Scientist: The target is a DUF4188 domain-containing protein from Alphaproteobacteria.

Target sequence: MQMDGRAATARATVDLSGYPDLVMVLLGFRVGSLRGLPALMRIGRGLATISRTPPDGLLGNDGMMFAWNHVGIRHYWRDLDSLGRFTRSAPHSGWWRDFLSDRHGCGFWHEAYSAKGGIEAIYVGIDAPVGLGTFAPARWPEGPFLSSRDRLMADARERRNGAA

Starting minibinder sequence: SRRRRAIEELAEEWLEMFVKELEDAIRESIEEGASKKQLANTTLAPVAVLYMIVLLTKRELKDADDDDN

Folding the sequences together gives this model.
Amino acid sequence: MQMDGRAATARATVDLSGYPDLVMVLLGFRVGSLRGLPALMRIGRGLATISRTPPDGLLGNDGMMFAWNHVGIRHYWRDLDSLGRFTRSAPHSGWWRDFLSDRHGCGFWHEAYSAKGGIEAIYVGIDAPVGLGTFAPARWPEGPFLSSRDRLMADARERRNGAA
Amino acid sequence: SRRRRAIEELAEEWLEMFVKELEDAIRESIEEGASKKQLANTTLAPVAVLYMIVLLTKRELKDADDDDN
């Protein structure tokens, strides 16, 4: 890494001033049976396409393994609007509808962290708590907590009000 | 048993599919002039899936055998 004529060292940091609206999303997919492999295939193909032709606003896309049957993805998005456009696009919208109707022994979750403030999460078909669910109280995703956007805005609003 | 055979046939079908997908990914990467790093990244996910298929199959066969006994 070259920044100002000095060679990269063992330690470095970053300047995030250009990303005031940054959103980081962690996503997880836990496969509980062979019947869940077609769903994993569809997600994997979509992620490969995203890597080759990144959606507008996608800044970073990393894969990870939480366990032998529990894959994770970390996305960095420029802002919530770009993330929203992606999640409403054809491959992602179809994935979500299919999973809610029949998970095939799989579990899904995401956690979104906004630099503007606000954190939200959803866990579907996750028998044992993961991530924020290991310490934060559970809540039904209804009313002001129905959509990811609603949950994020509600949390951001709560953090602002708590400061008052 | 019928349950065990069904599990084995499903696992074989998916192993064949993922092996072919891995082969295709490698071939496409080489044809596009991929670096060693790019090739390794392209094959990581399919290899992990193949490993997952083996482990899921082993567990489901054991569960089928335990349920039958």
């Amino acid at each position: 890494m070259q920044m100002d004529g000095r060679a990269a060292t063992a330690r470095a940091t970053v300047d995030l001033s250009g990303y005031p609206d940054l959103v980081m999303v962690l996503l997880g997919f836990r496969v509980g049976s062979l019947r869940g492999l077609p769903a994993l295939m569809r997600i994997g193909r979509g992620l490969a396409t995203i890597s080759r032709t990144p959606p507008d606003g996608l800044l970073g896309n990393d894969g990870m393994m939480f366990a032998w049957n529990h894959v994770g993805i970390r996305h960095y998005w420029r802002d919530l609007d770009s993330l929203g456009r992606f999640t409403r696009s054809a491959p992602h919208s179809g994935w979500w509808r299919d999973f809610l109707s029949d998970r095939h022994g799989c579990g899904f979750w995401h956690e979104a962290y906004s630099a503007k403030g606000g954190i939200e999460a959803i866990y579907v078909g996750i028998d044992a708590p993961v991530g924020l669910g290991t310490f934060a109280p559970a809540r039904w995703p209804e009313g002001p907590f129905l959509s990811s956007r609603d949950r994020l805005m509600a949390d951001a609003r709560e953090r602002r009000n708590g400061a008052a | 048993s019928r349950r065990r055979r069904a599990i084995e046939e499903l696992a074989e079908e998916w192993l064949e599919m993922f092996v072919k997908e891995l082969e295709d990914a490698i071939r496409e990467s080489i044809e596009e002039g991929a670096s060693k790093k790019q090739l390794a990244n392209t094959t990581l996910a399919p290899v992990a899936v193949l490993y997952m298929i083996v482990l899921l199959t082993k567990r489901e066969l054991k569960d089928a055998d335990d349920d039958d006994n």

Colleague: All the structures and outcomes here are computed predictions, with no experimental check.

Scientist: What does E60→W do, in the binder's second helix?

Colleague: The starting design has no reliable placement on the target, so E60 has no contacts we can assign. The mutant ranks lower. Its placement is uncertain too, which leaves the cost of exchanging an acid for a large aromatic ring unexplained.

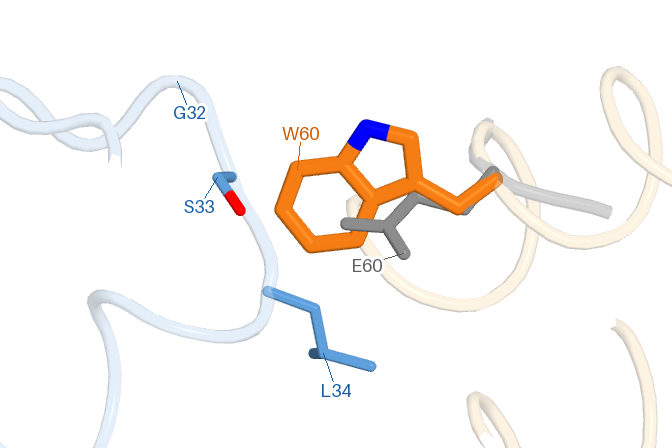
Binder mutation E60→W, with the old side chain in gray, the new one in orange, and target G32, S33 and L34 in blue. The close-ups each come from a single predicted structure, whose polar contacts are dashed; only those that persist from model to model count as bonds in the text.

Scientist: And reversing that charge, with E60→K?

Colleague: Again the glutamate's partners are unknown. Predicted binding is weaker than for the start, and no dependable arrangement emerges to show why. The binder keeps E60.

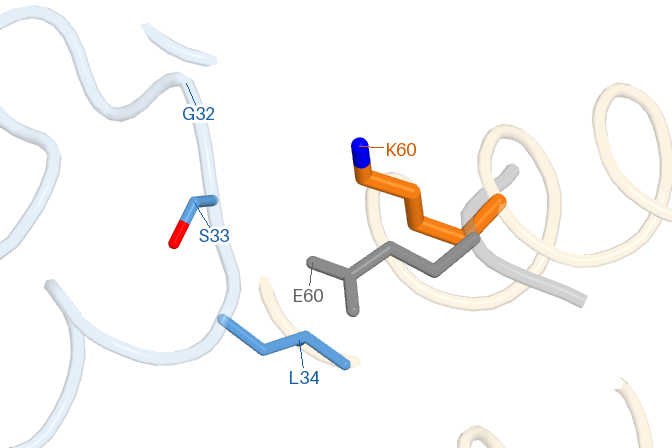
Binder mutation E60→K with target G32, S33 and L34.

Scientist: What about Y51→F + L56→Y, on the same helix?

Colleague: One removes a hydroxyl and the other adds a ring, both at positions with undefined contacts. The pair ranks lower. Its position on the target is unresolved and the two effects can't be separated. The start remains the running best.

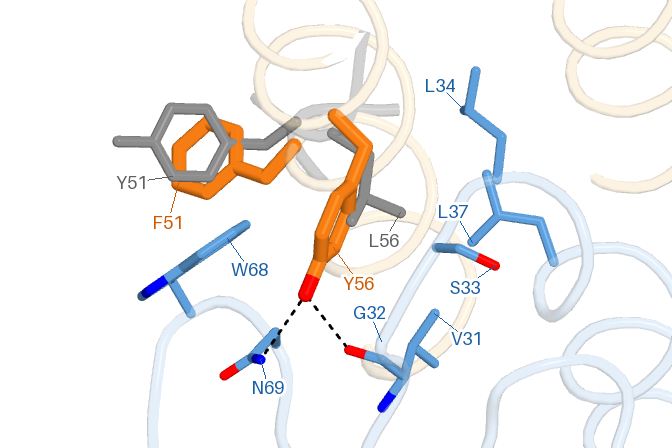
Binder mutations Y51→F + L56→Y with target residues including L34, L37 and W68.

Scientist: How does I53→Y fare?

Colleague: This second-helix isoleucine also has no assignable partners. With tyrosine, predicted binding is far stronger, and the mutant becomes the running best. The binder now takes a defined position, although Y53 only grazes target L34 and L37. The ring may help seat the helices against that hydrophobic patch, but such light contact doesn't explain so large a gain.

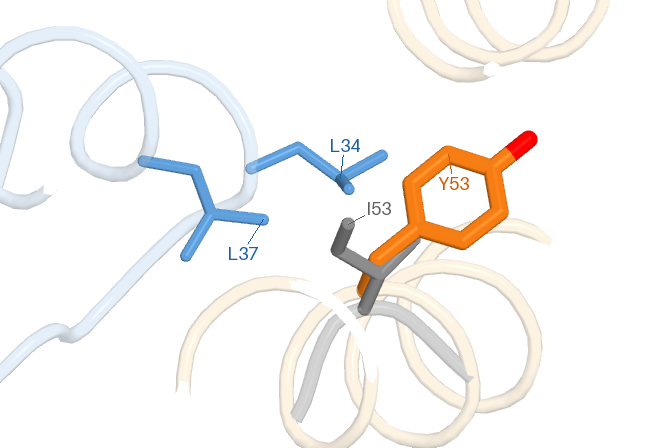
Binder mutation I53→Y beside target L34 and L37.

Scientist: With Y53 in place, what happens with L56→I?

Colleague: Binder L56 nestles against target S33, L34, L37 and W68. The mutant ranks far lower. Isoleucine keeps the other partners but loses L37. It is the same size as leucine but branches closer to the backbone, so this site probably depends on shape as well as hydrophobicity.

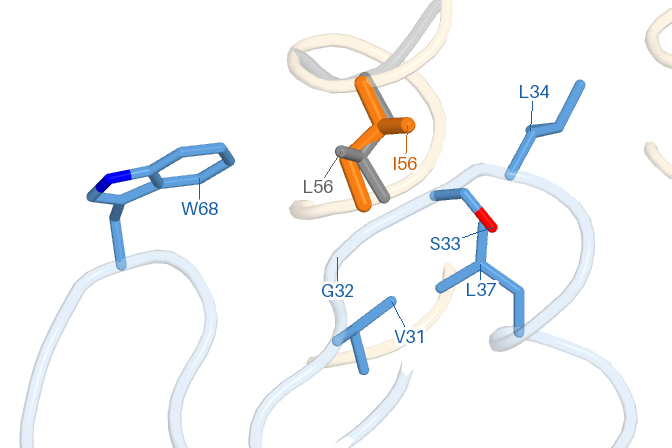
Binder mutation L56→I with target residues including S33, L34, L37 and W68.

Scientist: And a larger side chain earlier in that helix, A45→F?

Colleague: Binder A45 lies against target G44. Phenylalanine weakens predicted binding. It reaches target L40 as well as G44, but the binder's first helix pays: W14 trades target L34 and R35 for L37, and F18 loses L37. Glycine lets a neighboring helix come very close, and a ring may disturb that fit.

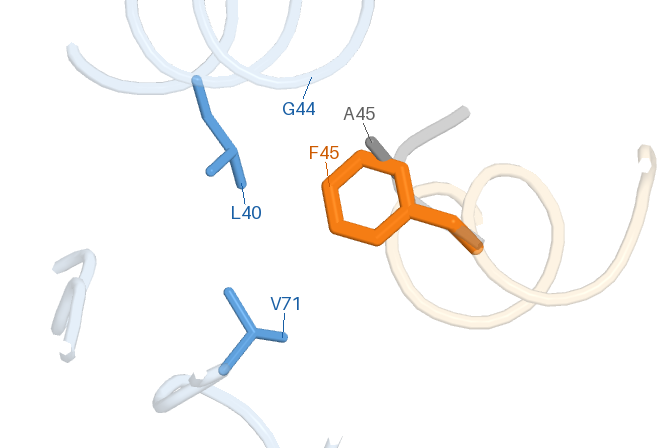
Binder mutation A45→F with target L40, G44 and V71.

Scientist: What about L56→R?

Colleague: That replaces the leucine lying among target S33, L34, L37 and W68. Predicted binding is far weaker, and the binder can no longer be placed reliably. The likely reason is the cost of taking a charged group out of water and into largely nonpolar surroundings that suit leucine's shape.

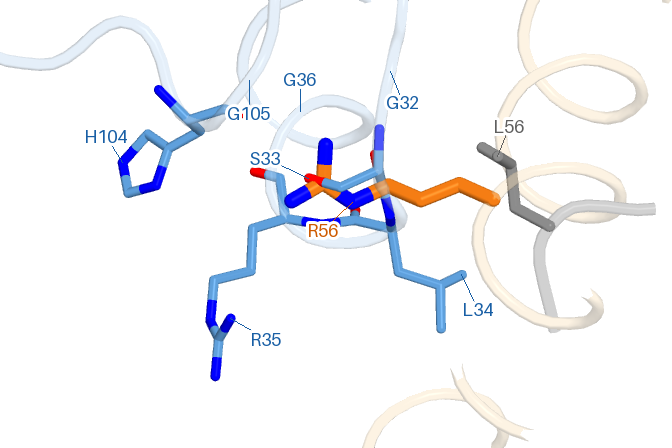
Binder mutation L56→R, overlaid on the running best's placement, with target residues including S33, L34 and R35.

Scientist: What does E13→R do, in the first helix?

Colleague: Binder E13 has no lasting contact with the target. The charge reversal ranks lower. Arginine finds no steady partner either, yet binder W14 moves from target L34 and R35 to L37 and M41, and binder F18 loses L37. The effect seems indirect, perhaps electrostatic, since this face of the target carries several arginines.

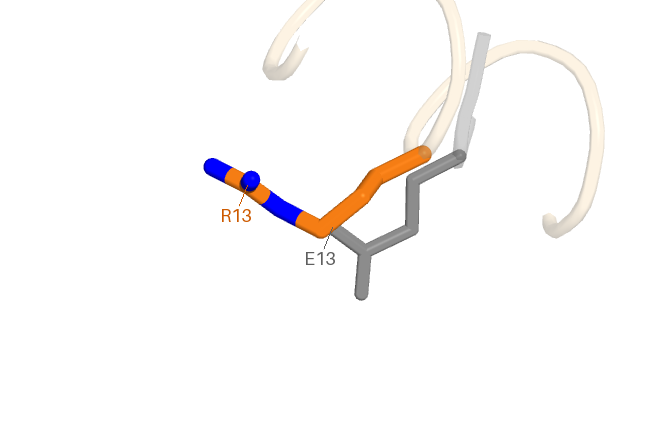
Binder mutation E13→R, with no target residue near enough to draw.

Scientist: And Y51→R, back on the second helix?

Colleague: Binder Y51 leans on W68, in a target loop. Predicted binding is weaker with arginine, which gives up that contact and makes no lasting new one. Binder W14 and F18 change partners just as they do with E13→R. That recurring rearrangement may matter, so the lost ring need not be the cause. The running best still carries only I53→Y.

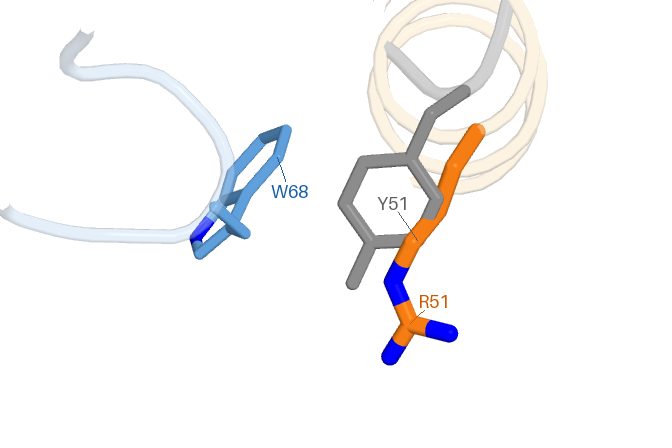
Binder mutation Y51→R with target W68.

Scientist: How does T42→N + Y51→V compare?

Colleague: Binder T42, early in the second helix, rests on target A48, while Y51 meets target W68. The pair ranks higher and becomes the running best. Neither new side chain does much directly: N42 brushes target A48 and S51, and V51 has no consistent partner. Nearby, though, binder N41 gains a hydrogen bond to the backbone of target G63, and binder A48 settles on target M65. The helix may sit better along that target strand, but neither mutation can be credited alone.

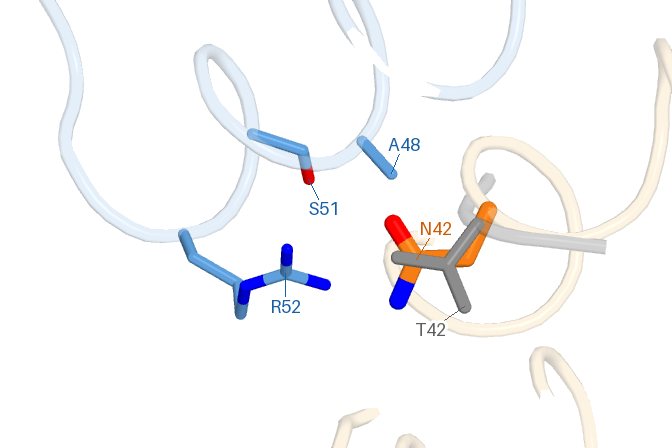
Binder mutation T42→N, one of the pair, with target A48, S51 and R52.

Scientist: Carrying both forward, what happens with V49→G?

Colleague: Binder V49, midway along the second helix, touches target L37, L40 and M41. Removing its side chain makes predicted binding weaker. Glycine only skims L37 and L40, though binder W14 picks up L37. The mutation probably leaves a gap against this nonpolar patch, and glycine's flexibility also tends to destabilize a helix.

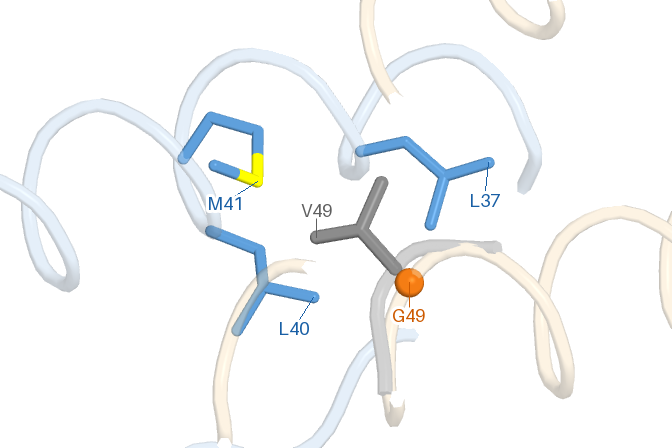
Binder mutation V49→G with target L37, L40 and M41.

Scientist: What about L10→W, in the first helix?

Colleague: Binder L10 lies along target R35. The mutant ranks about the same, so the running best keeps leucine. Tryptophan spreads over target L34, R35 and P38, but binder W14 leaves L34 and R35 for L37 and M41, and binder F18 loses L37. The new ring seems to take over surface that W14 already covers, with gains and losses roughly cancelling.

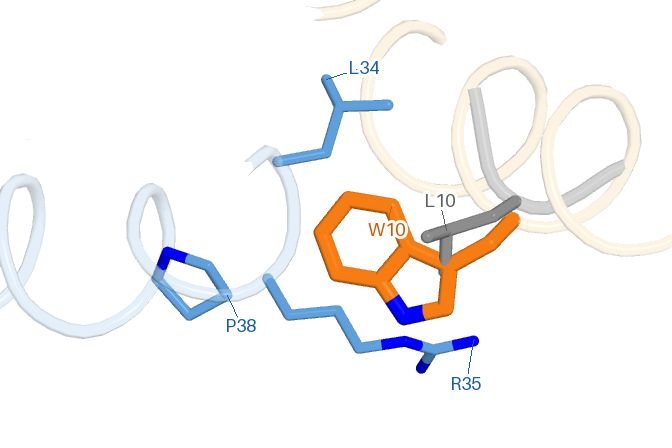
Binder mutation L10→W with target L34, R35 and P38.

Scientist: And Y53→I, restoring the starting residue there?

Colleague: Binder Y53 makes only glancing contact with target L34 and L37. The reversal ranks far lower. Isoleucine does sit against L37, but the whole binder shifts. Its W14 loses target R35, its F18 loses L37 and its E21 loses M41, while L10, W14 and L56 find new partners. Together with the earlier change in the opposite direction, this suggests that tyrosine helps set the orientation of the helices, despite touching so little itself.

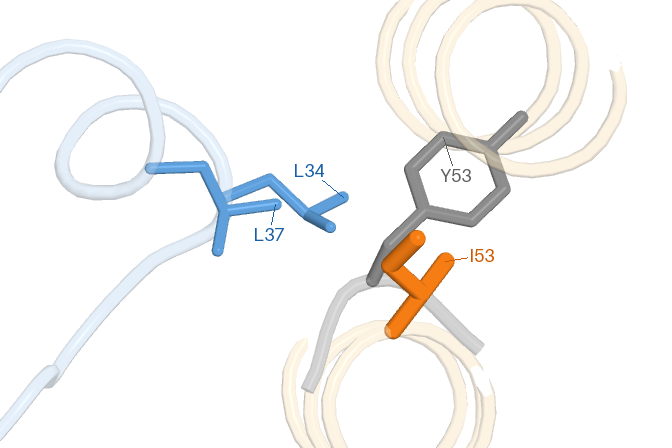
Binder mutation Y53→I with target L34 and L37.

Scientist: What does E21→Y do?

Colleague: Binder E21, on the first helix, rests against target M41 and forms a salt bridge with target R45. Predicted binding is stronger with tyrosine, and this mutant is the new running best. The salt bridge goes and binder V49 loses M41, but Y21 lies against both M41 and R45. Aromatic rings pair well with methionine and arginine, and that broad contact may be worth more than a charge pair competing with water.

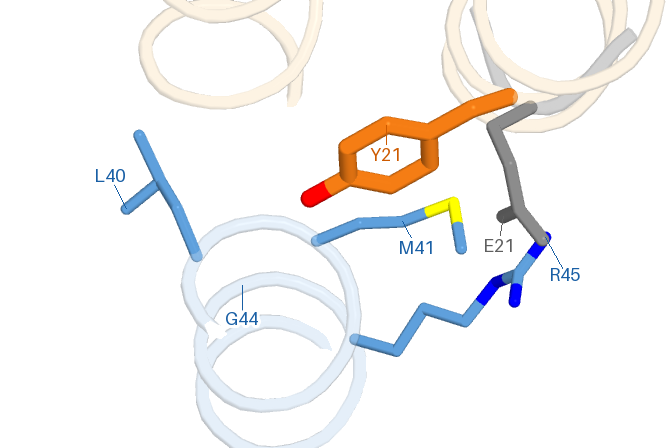
Binder mutation E21→Y with target L40, M41, G44 and R45.

Scientist: With Y21 included, how does L10→E + N42→R fare?

Colleague: Binder L10 still touches target R35, and N42 now has no regular partner. The double mutant ranks lower. Binder E10 and E60 both gain salt bridges with target R35, while R42 just reaches target S51 and R52. Those bridges may not repay the loss of leucine's nonpolar contact, or R42 may be repelled by R52. With both changed together, the cause stays open.

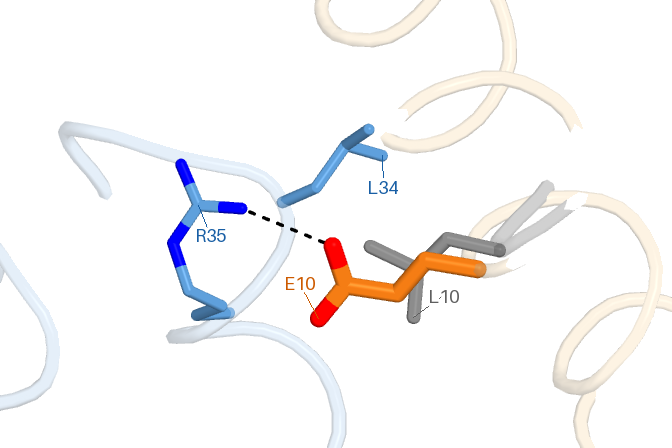
Binder mutation L10→E, one of the pair, with target L34 and R35.

Scientist: And N42→H on its own?

Colleague: It replaces that same asparagine, which has no lasting hold on the target. Predicted binding is far weaker. Histidine makes a hydrogen bond to target S51, while at the far end of the interface binder L10 loses target R35. Fitting the ring in might tilt the binder, but these contacts don't account for the size of the drop.

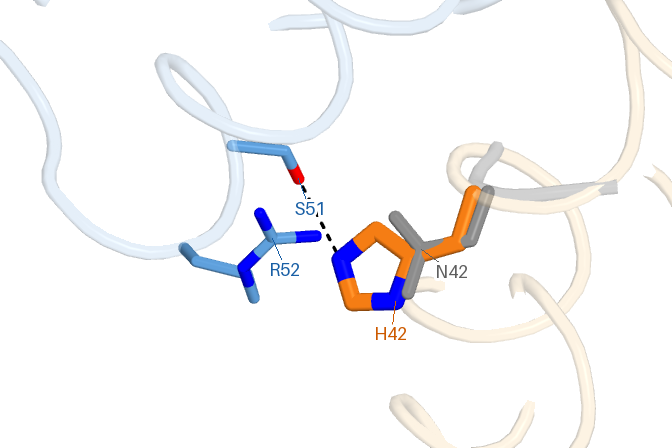
Binder mutation N42→H with target S51 and R52.

Scientist: What does V49→G do now that Y21 is present?

Colleague: In this background, binder V49 contacts only target L40. Glycine again ranks lower, keeping just a faint touch on L37 and L40. Binder W14 gains target L37, F18 gains L40, and Y21 hydrogen bonds to the backbone of target R45, but binder L56 loses L37. Valine probably still helps by filling space and steadying the helix, so it stays.

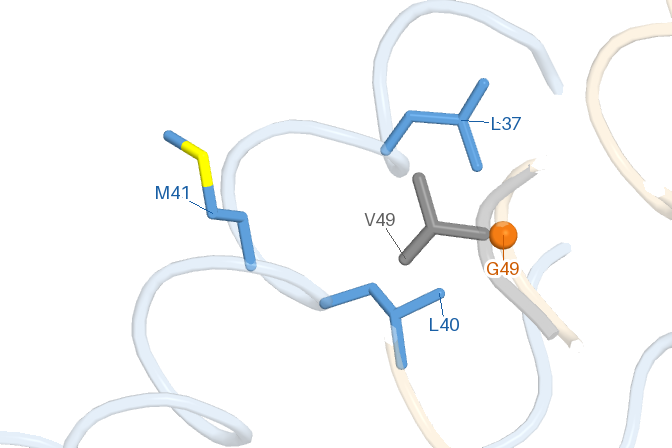
Binder mutation V49→G in the Y21 background, with target L37, L40 and M41.

Scientist: Which design ranks highest overall?

Colleague: The one carrying E21→Y + T42→N + Y51→V + I53→Y. It ranks far higher than the start, and its interface is predicted with confidence.

Final sequence: SRRRRAIEELAEEWLEMFVKYLEDAIRESIEEGASKKQLANNTLAPVAVLVMYVLLTKRELKDADDDDN

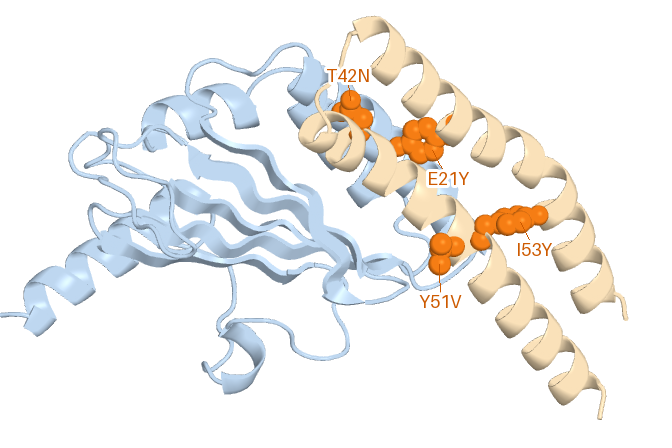
The final complex, with the target in pale blue, the binder in pale orange, and the side chains that differ from the start as orange spheres.

Scientist: So what does this target want from a binder?

Colleague: The predictions favor two helices presenting closely fitted nonpolar side chains to target L34, L37, L40 and M41. On the binder's first helix, that means large hydrophobic or aromatic residues: L10 and W14 near target R35, M17 and F18 on M41, and tyrosine at 21 across M41 and R45. On the second, binder M52 and L56 span target L37 and W68, with L55 also on W68 and V49 on L40. Leucine at 56 is strongly preferred, as is tyrosine over isoleucine at 53, despite its light contact.

Binder L44 and A48 cover the target strand around M65, and polar groups line the edges. Binder N41 hydrogen bonds to the backbone of target N61 and G63, binder R59 and E60 to the backbone of target G32 and L34, and binder E28 and E32 form salt bridges with target R52. Binder N42 and V51 are favored as a pair. Many of these positions are never varied, so their roles rest on the modelled structure alone.

The predictions disfavor isoleucine or arginine at binder position 56, glycine at 49, phenylalanine at 45, histidine at 42 and arginine at 13 or 51, along with tryptophan or lysine at 60 in the starting design. They appear to reward the fit of both helices together more than an extra hydrogen bond or salt bridge.